An aspartate on a helix, with an arginine about one turn away on either side, is the most distinctive residue of this site. It belongs to the target, a DUF3658 domain-containing protein from Bradyrhizobium.

The target sequence: MLSILDGIMFPMHSLLTVGGKMSPELVDQTILASCKPQFLKVIRIIGDVDRVMNGTKVDFIADRIKALVKAGRLEAAGNLNRWEASEIRLTGK

The starting binder, a nanobody: EVQLVESGGGLVQTGGSLRLSCTASGSISSLFLMGWYRQVPGTQYELVAGILNNGVAGYEDSVKGRFTISRDNAKNTLYLQMNSLKPEDTGMYYCAGGVLSGRDSSWGQGTQVTVSS

Backbone model:
Amino acid sequence: MLSILDGIMFPMHSLLTVGGKMSPELVDQTILASCKPQFLKVIRIIGDVDRVMNGTKVDFIADRIKALVKAGRLEAAGNLNRWEASEIRLTGK
Amino acid sequence: EVQLVESGGGLVQTGGSLRLSCTASGSISSLFLMGWYRQVPGTQYELVAGILNNGVAGYEDSVKGRFTISRDNAKNTLYLQMNSLKPEDTGMYYCAGGVLSGRDSSWGQGTQVTVSS
């Protein structure tokens, strides 16, 4: 079924990725579960979420991170419009 | 590693309903995210619905309001209730689950859903 027999798995969302979006709630909770009180690189968090959810677009994950920062659930260091150079953490107490 | 087996697929008319089940060989409580994927042969897998270990669920836009995902950790079973089925819902449906911090994911062998017009 999958192309695993060739030793290569095709990315789920990079071929014929058409249709709608996954619910923001599911993506948001997965982002929050991947984050910690320490600053972590955004690219790491996106990679962890993409691996777990499989087939969710990277830019959609990045947009949800921005939304969570705007909502006060995450804190950012650096410019989230250039997320490859920024970090996030859970909003602390 | 948990082994997953899907069941409940079949042939159904447009507007009909099916309930898919995914039974695990062991505890599913360690799986952070479980989901149902579908594929028409020759296309990519599409994540149709997902559910976290805390019960939070999410749906692909095309199935919202028609499909309901649920998980019963005590029975080690994941469900997909599919209502108001359309020919576009035809495909092989796979159950999958994964852990947040691991590389391993578990996939079933699939169950065929065919919706006739």
């Amino acid at each position: 079924m999958l192309s695993i027999l060739d030793g290569i798995m095709f990315p789920m969302h990079s071929l014929l990725t058409v249709g709608g979006k996954m619910s923001p709630e599911l993506v948001d909770q997965t982002i929050l579960a991947s984050c910690k009180p320490q600053f972590l690189k955004v690219i790491r968090i996106i990679g962890d979420v993409d691996r777990v959810m499989n087939g969710t677009k990277v830019d959609f994950i990045a947009d949800r991170i921005k939304a969570l920062v705007k909502a006060g659930r995450l804190e950012a260091a650096g410019n989230l419009n250039r997320w490859e150079a920024s970090e996030i953490r859970l909003t602390g107490k | 590693e948990v082994q997953l087996v899907e069941s409940g697929g079949g042939l159904v008319q447009t507007g009909g309903s099916l309930r898919l089940s995914c039974t695990a060989s062991g505890s599913i409580s360690s799986l952070f995210l479980m989901g149902w994927y579908r594929q028409v042969p020759g296309t990519q897998y599409e994540l149709v619905a997902g559910i976290l270990n805390n019960g939070v669920a999410g749906y692909e836009d095309s199935v919202k309001g028609r499909f309901t995902i649920s998980r019963d950790n005590a029975k080690n079973t994941l469900y997909l209730q599919m209502n108001s089925l359309k020919p576009e819902d035809t495909g092989m449906y796979y159950c999958a689950g994964g852990v947040l911090s691991g590389r391993d994911s578990s996939w079933g062998q699939g169950t065929q859903v065919t919706v006739s017009s």

Every structure and outcome here is computed, and nothing has been measured in a laboratory. Each step mutates the template, meaning the best design so far, and is compared with it. Mutations are always in the binder, whose numbering is sequential and follows no antibody scheme.

Q: Leu100 sits in CDR3, with no known contacts because the starting design has no reliable placement on the target. What does L100H do?

A: Predicted binding is reduced. The placement stays uncertain, so contacts offer no explanation.

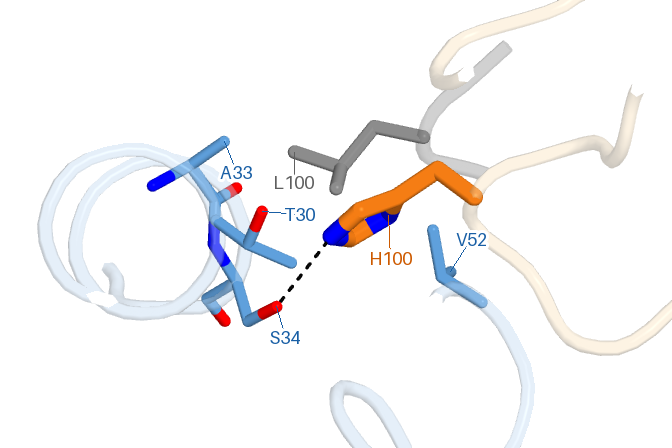
L100H is shown near target Thr30, Ala33, Ser34 and Val52, with the old side chain gray, the new one orange and target residues blue. Throughout, dashed lines are the polar contacts of just the one model drawn; the discussion ignores those that don't recur across predictions.

Q: Asn54 in CDR2 likewise has no assigned partner. How does the shorter side chain of N54S fare?

A: The modelled interaction gets weaker, again without a dependable structure to interpret.

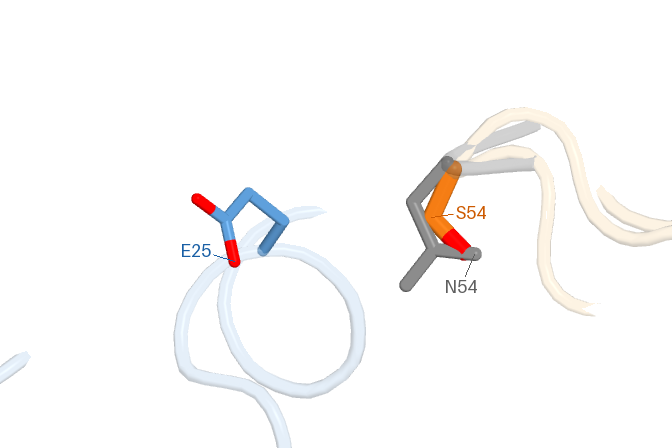
N54S appears beside target Glu25, with the old binder laid onto the new pose.

Q: V56H makes another unplaced CDR2 residue larger and more polar. What follows?

A: This step reduces predicted binding, and where His56 would sit remains unclear.

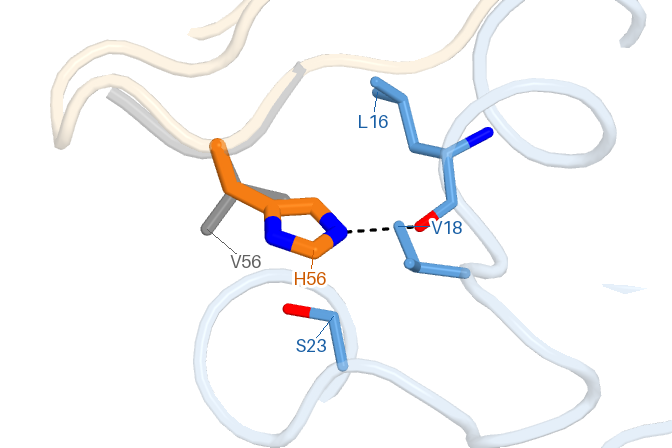
V56H is drawn with target Leu16, Val18 and Ser23, the old binder overlaid on the new pose.

Q: L33W+V99Q+G102D adds an aromatic ring to CDR1 and polar groups to CDR3, at positions whose contacts are unknown. What is the result?

A: The modelled interaction weakens. No convincing pose emerges, and the mutations cannot be judged separately.

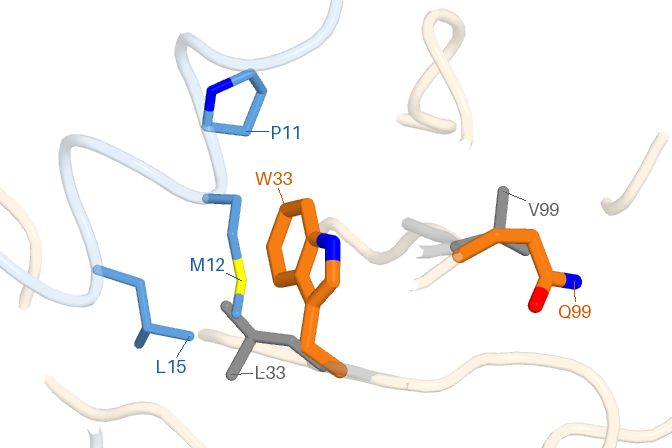
L33W+V99Q appears with target Pro11, Met12 and Leu15, the old binder overlaid on the new pose.

Q: L33F+G58S+S101R changes one residue in each CDR, still with no contacts to go on. What happens?

A: Predicted binding is improved, and this design becomes the template, now with a credible pose. Phe33 rests against target Val52 and Met53, and Ser58 against Met22 and Leu26. Arg101 forms a salt bridge with target Asp48, hydrogen-bonds to the Ser34 backbone and touches Ser34 and Lys36, although Lys36 and Arg44 share its charge. Hydrophobic packing and the charge pair plausibly help, but this step isolates neither.

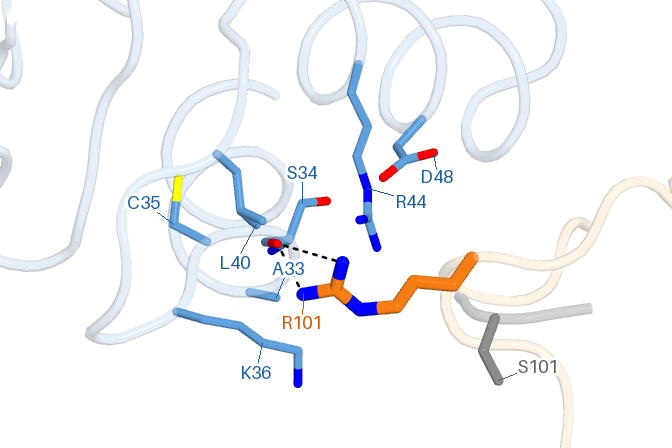
S101R is shown among target Ser34, Lys36, Arg44 and Asp48.

Q: Tyr59 in CDR2 grazes target Met22 and Ser23, while Gly102 and Arg103 in CDR3 graze Arg51. What does Y59L+G102P+R103Q do?

A: The modelled interaction gets much weaker, and the pose becomes uncertain. Proline may distort CDR3, though either other mutation could contribute.

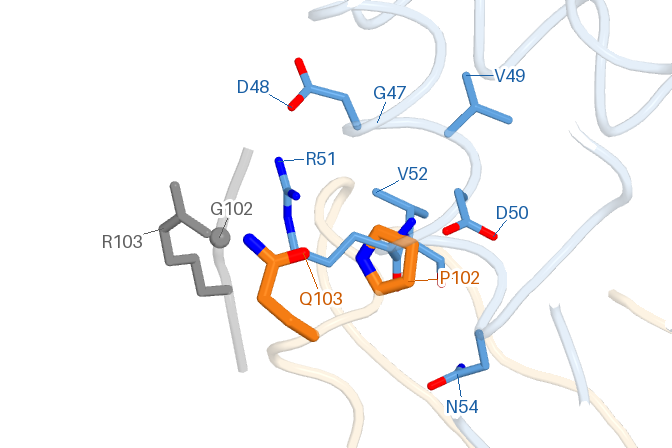
G102P+R103Q is laid onto the earlier pose near target Asp48, Arg51 and Val52.

Q: In CDR2, Val56 contacts target Leu26, Ala57 just reaches it, and Ser58 meets both Leu26 and Met22. How does V56E+A57V+S58D fare?

A: Predicted binding falls sharply, leaving no reliable placement. Two new carboxylates may be costly beside this hydrophobic patch and the acidic target Glu25.

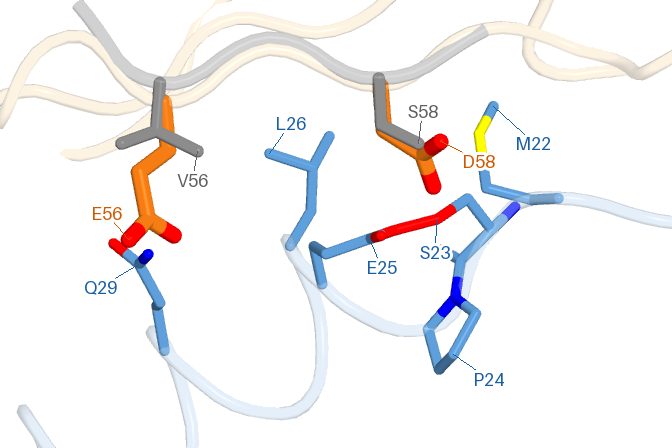
V56E+S58D is laid onto the earlier pose beside target Met22, Glu25, Leu26 and Gln29.

Q: Gly50 in CDR2 lightly contacts target Leu26. What comes of adding a hydrophobic side chain with G50L?

A: Predicted binding is greatly reduced, and the model no longer settles on a pose. Leucine matches the patch chemically but may have too little room.

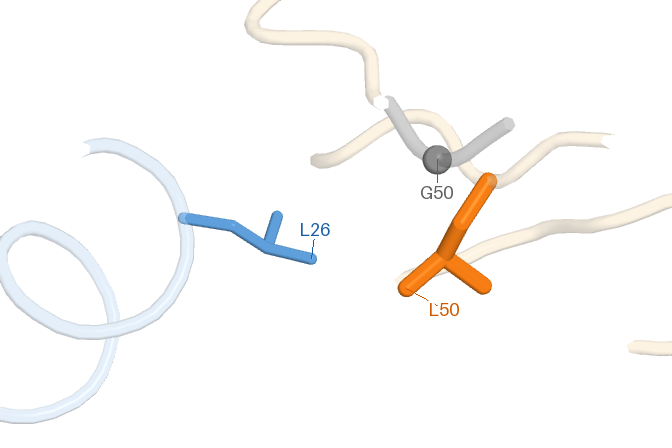
G50L is shown next to target Leu26.

Q: Phe32 in CDR1 lies against target Thr30 and Ala33. What is the effect of F32I?

A: The modelled interaction is far weaker, with no trustworthy pose. Branched isoleucine probably cannot cover this helix surface as a flat ring does.

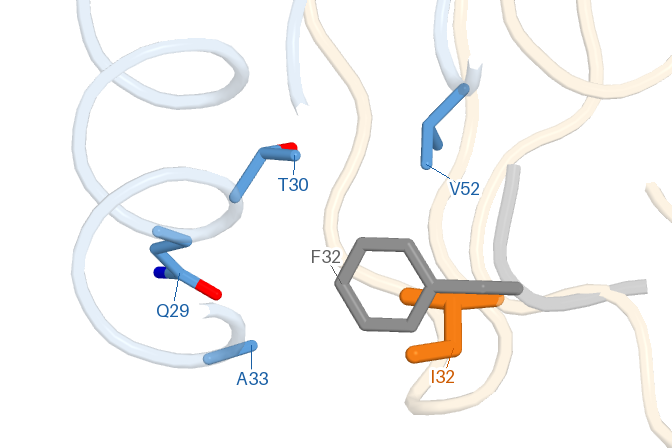
F32I is overlaid on the earlier pose near target Gln29, Thr30, Ala33 and Val52.

Q: Gly102 only brushes target Arg51. What does G102L do on its own?

A: It greatly reduces predicted binding and leaves the placement unclear. The slight contact explains little, but CDR3 may need glycine's backbone freedom.

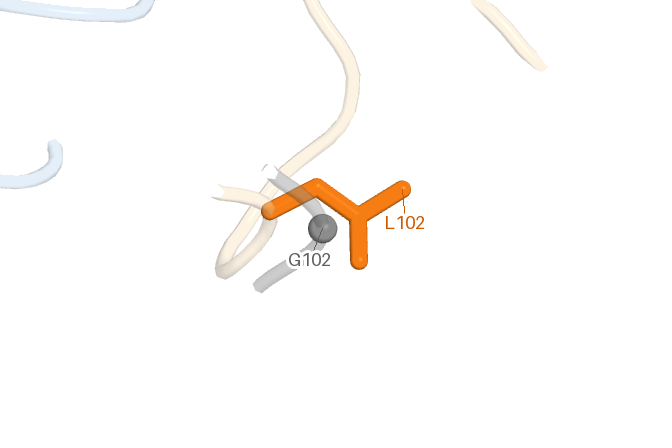
G102L is shown with no target residue close enough to draw.

Q: Gly97, at the base of CDR3, just reaches target Asn54. How about G97D?

A: The modelled interaction gets much weaker, and a clear pose is lost. A charged side chain may be hard to accommodate where the loop leaves the framework.

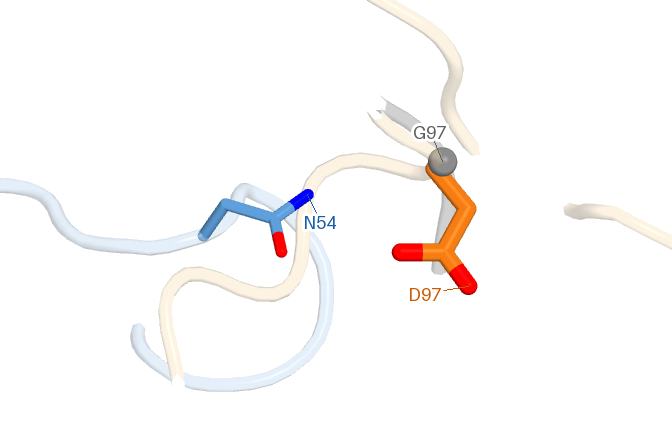
G97D is laid onto the earlier pose beside target Asn54.

Q: Ser58 sits against target Met22 and Leu26. What happens when S58G removes its side chain?

A: The modelled interaction gets stronger, so the template returns to Gly58 while keeping L33F+S101R. Glycine only skims target Met22, Ser23 and Leu26, but binder Tyr59 gains a backbone-to-backbone hydrogen bond with Ser23. Phe33 now reaches target Leu26 and framework Tyr37 hydrogen-bonds to target Asn54, while Arg101 stops packing against Lys36. Glycine probably lets the two backbones approach, and serine appears to have been a burden within the earlier triple mutation.

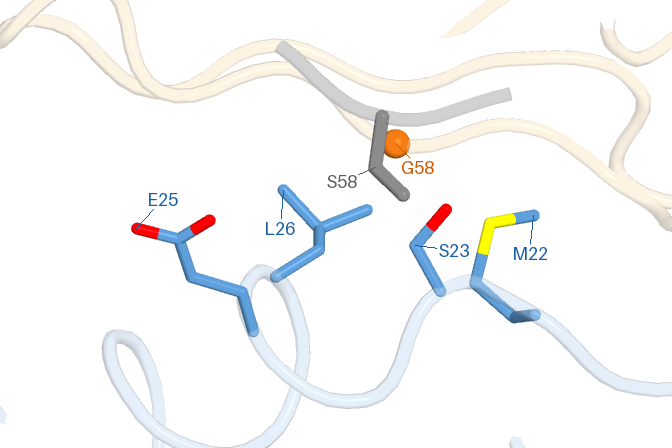
S58G is shown with target Met22, Ser23, Glu25 and Leu26.

Q: Gly58 makes only light contact with target Met22, Ser23 and Leu26. What does the large ring of G58W do?

A: Predicted binding drops steeply, and the binder has no dependable placement. Tryptophan may hold the backbones apart.

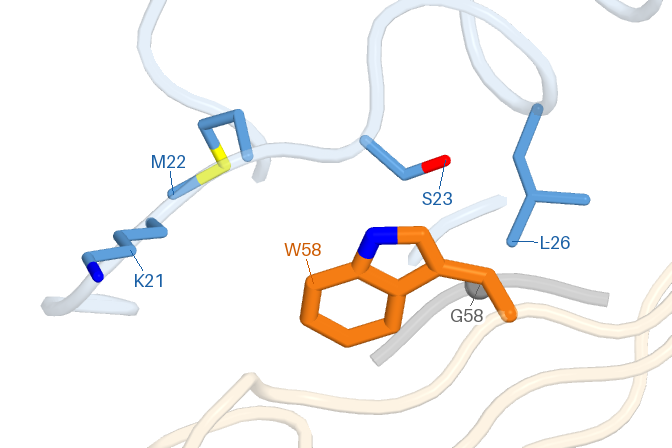
G58W is drawn near target Lys21, Met22, Ser23 and Leu26.

Q: Gly50 and Gly58 both graze target Leu26, and Tyr59 bonds through its backbone to Ser23. How does G50I+G58V+Y59S fare?

A: The modelled interaction is much weaker, and the pose shifts. Ile50 and Val58 pack against target Leu26, and Phe32 gains Val52. However, Ser59 lacks the Ser23 bonds and merely brushes target Val18, while Phe33 loses Leu26, Val52 and Met53. The added bulk seems to buy local packing at the expense of more valuable contacts.

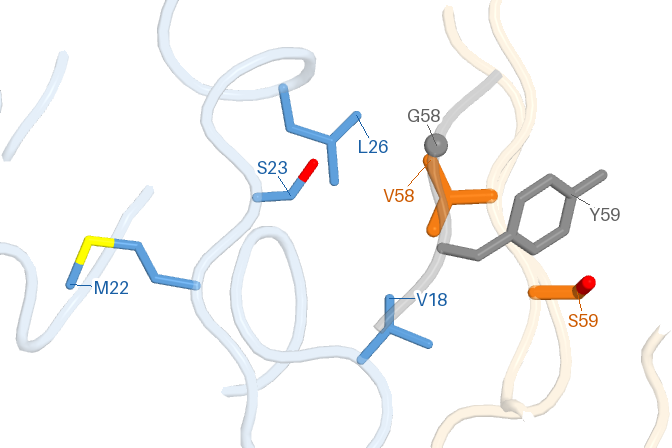
G58V+Y59S appears with target Val18, Met22, Ser23 and Leu26.

Q: G58Y puts a ring with a hydroxyl where glycine skims target Met22, Ser23 and Leu26. What follows?

A: Predicted binding is greatly reduced, with no convincing pose. As with tryptophan, crowding is the likely cause.

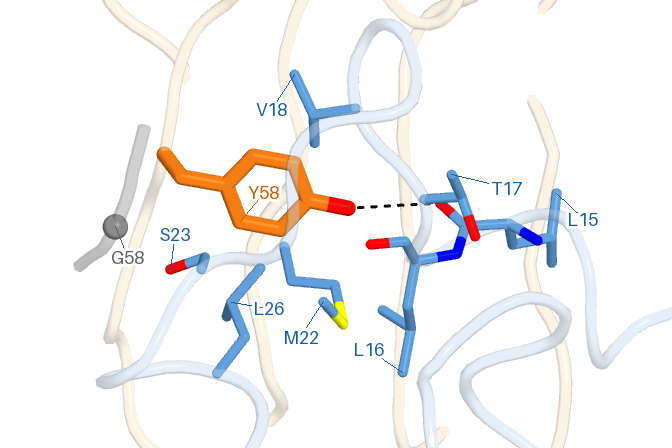
G58Y is shown near target Val18, Met22, Ser23 and Leu26.

Q: Arg101 pairs with target Asp48 and bonds to the Ser34 backbone. What does R101K, which keeps the charge, do?

A: The modelled interaction gets weaker. Lys101 finds no lasting partner, Leu100 loses target Val52, and Asp104 loses its salt bridge to target Arg51, although framework Gln44 picks up Leu15. Arginine's longer, forked side chain probably links partners that lysine cannot.

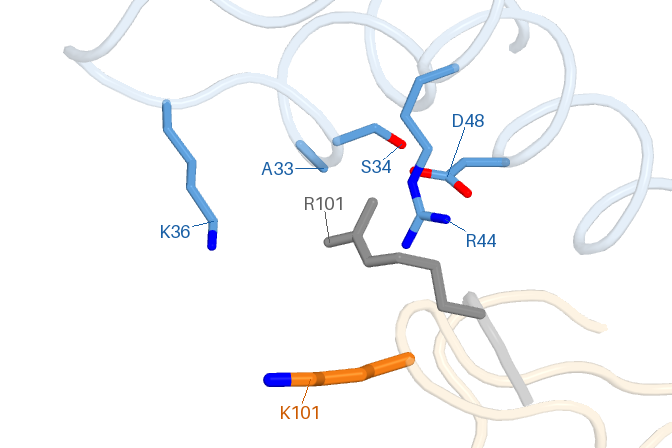
R101K is drawn among target Ser34, Lys36, Arg44 and Asp48.

Q: Binder Asn54 grazes target Gln29, Gly58 lies by Met22 and Leu26, and Tyr59 bonds to Ser23. What results from N54P+G58K+Y59T?

A: There is a large loss in predicted binding, and the placement becomes unreliable. Bulk at position 58 could again be responsible, though the other mutations may share the blame.

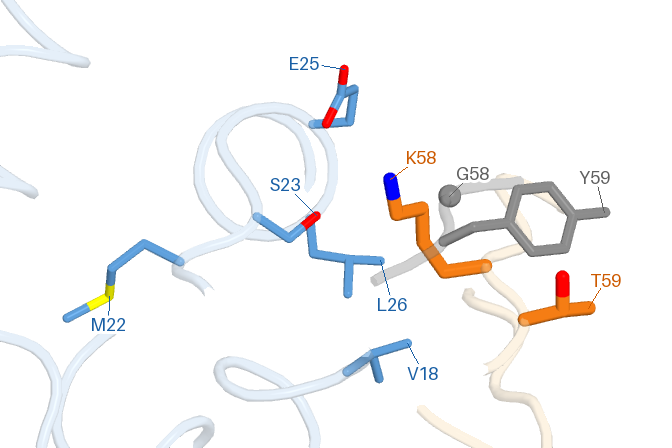
G58K+Y59T appears beside target Met22, Ser23, Glu25 and Leu26.

Q: Asp104 in CDR3 forms a salt bridge with target Arg51. What does the neutral, longer side chain of D104Q do?

A: Predicted binding is improved, and the mutation joins the template. Gln104 hydrogen-bonds to the target's Val52 backbone and to its Asn54, packing against both. These contacts apparently outweigh the lost salt bridge and other losses: Tyr37's bond to target Asn54, and the packing of Leu100 against Val52 and Arg101 against Asp48.

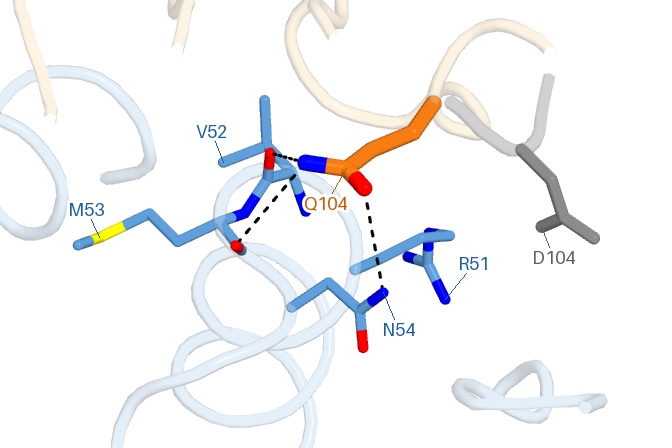
D104Q is shown with target Arg51, Val52, Met53 and Asn54.

The best design overall carries L33F+S101R+D104Q. Its predicted binding is far better than the starting design's, and its interface is modelled with moderate confidence.

Its sequence: EVQLVESGGGLVQTGGSLRLSCTASGSISSLFFMGWYRQVPGTQYELVAGILNNGVAGYEDSVKGRFTISRDNAKNTLYLQMNSLKPEDTGMYYCAGGVLRGRQSSWGQGTQVTVSS

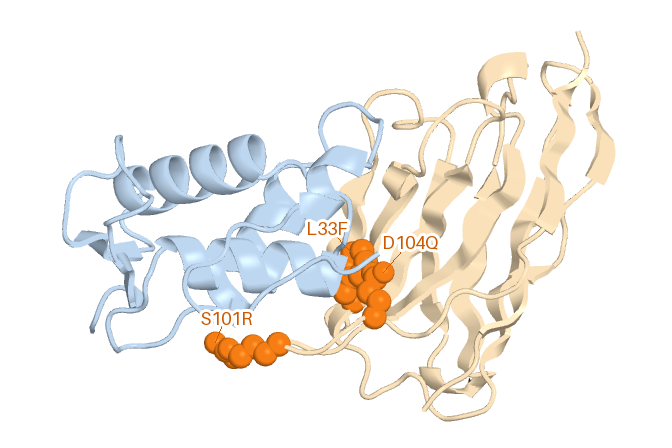
The whole complex shows the target in pale blue and the binder in pale orange, with the side chains of L33F+S101R+D104Q as orange spheres.

Against this target, the predictions favor aromatic rings in CDR1: Phe32 on target Thr30 and Ala33, and Phe33, whose contribution is never isolated, on Val52 and Met53. In CDR3 they favor long hydrogen-bonding side chains, with Arg101 reaching target Asp48 and Ser34, and Gln104 reaching Val52 and Asn54. Hydrophobic binder residues Leu47, Leu52 and Val56 cover the target stretch from Met22 to Gln29, while binder Tyr45, Tyr59 and Asp61 pair backbone to backbone with target Val18, Ser23 and Lys21, respectively.

The predictions also favor keeping glycine at binder positions 50, 58, 97 and 102, however little it seems to touch. They argue against bulk at 50, 58 or 102, aspartate at 97 and, more tentatively, acidic groups facing target Leu26. Even the conservative-looking isoleucine at 32 and lysine at 101 are choices the model disfavors.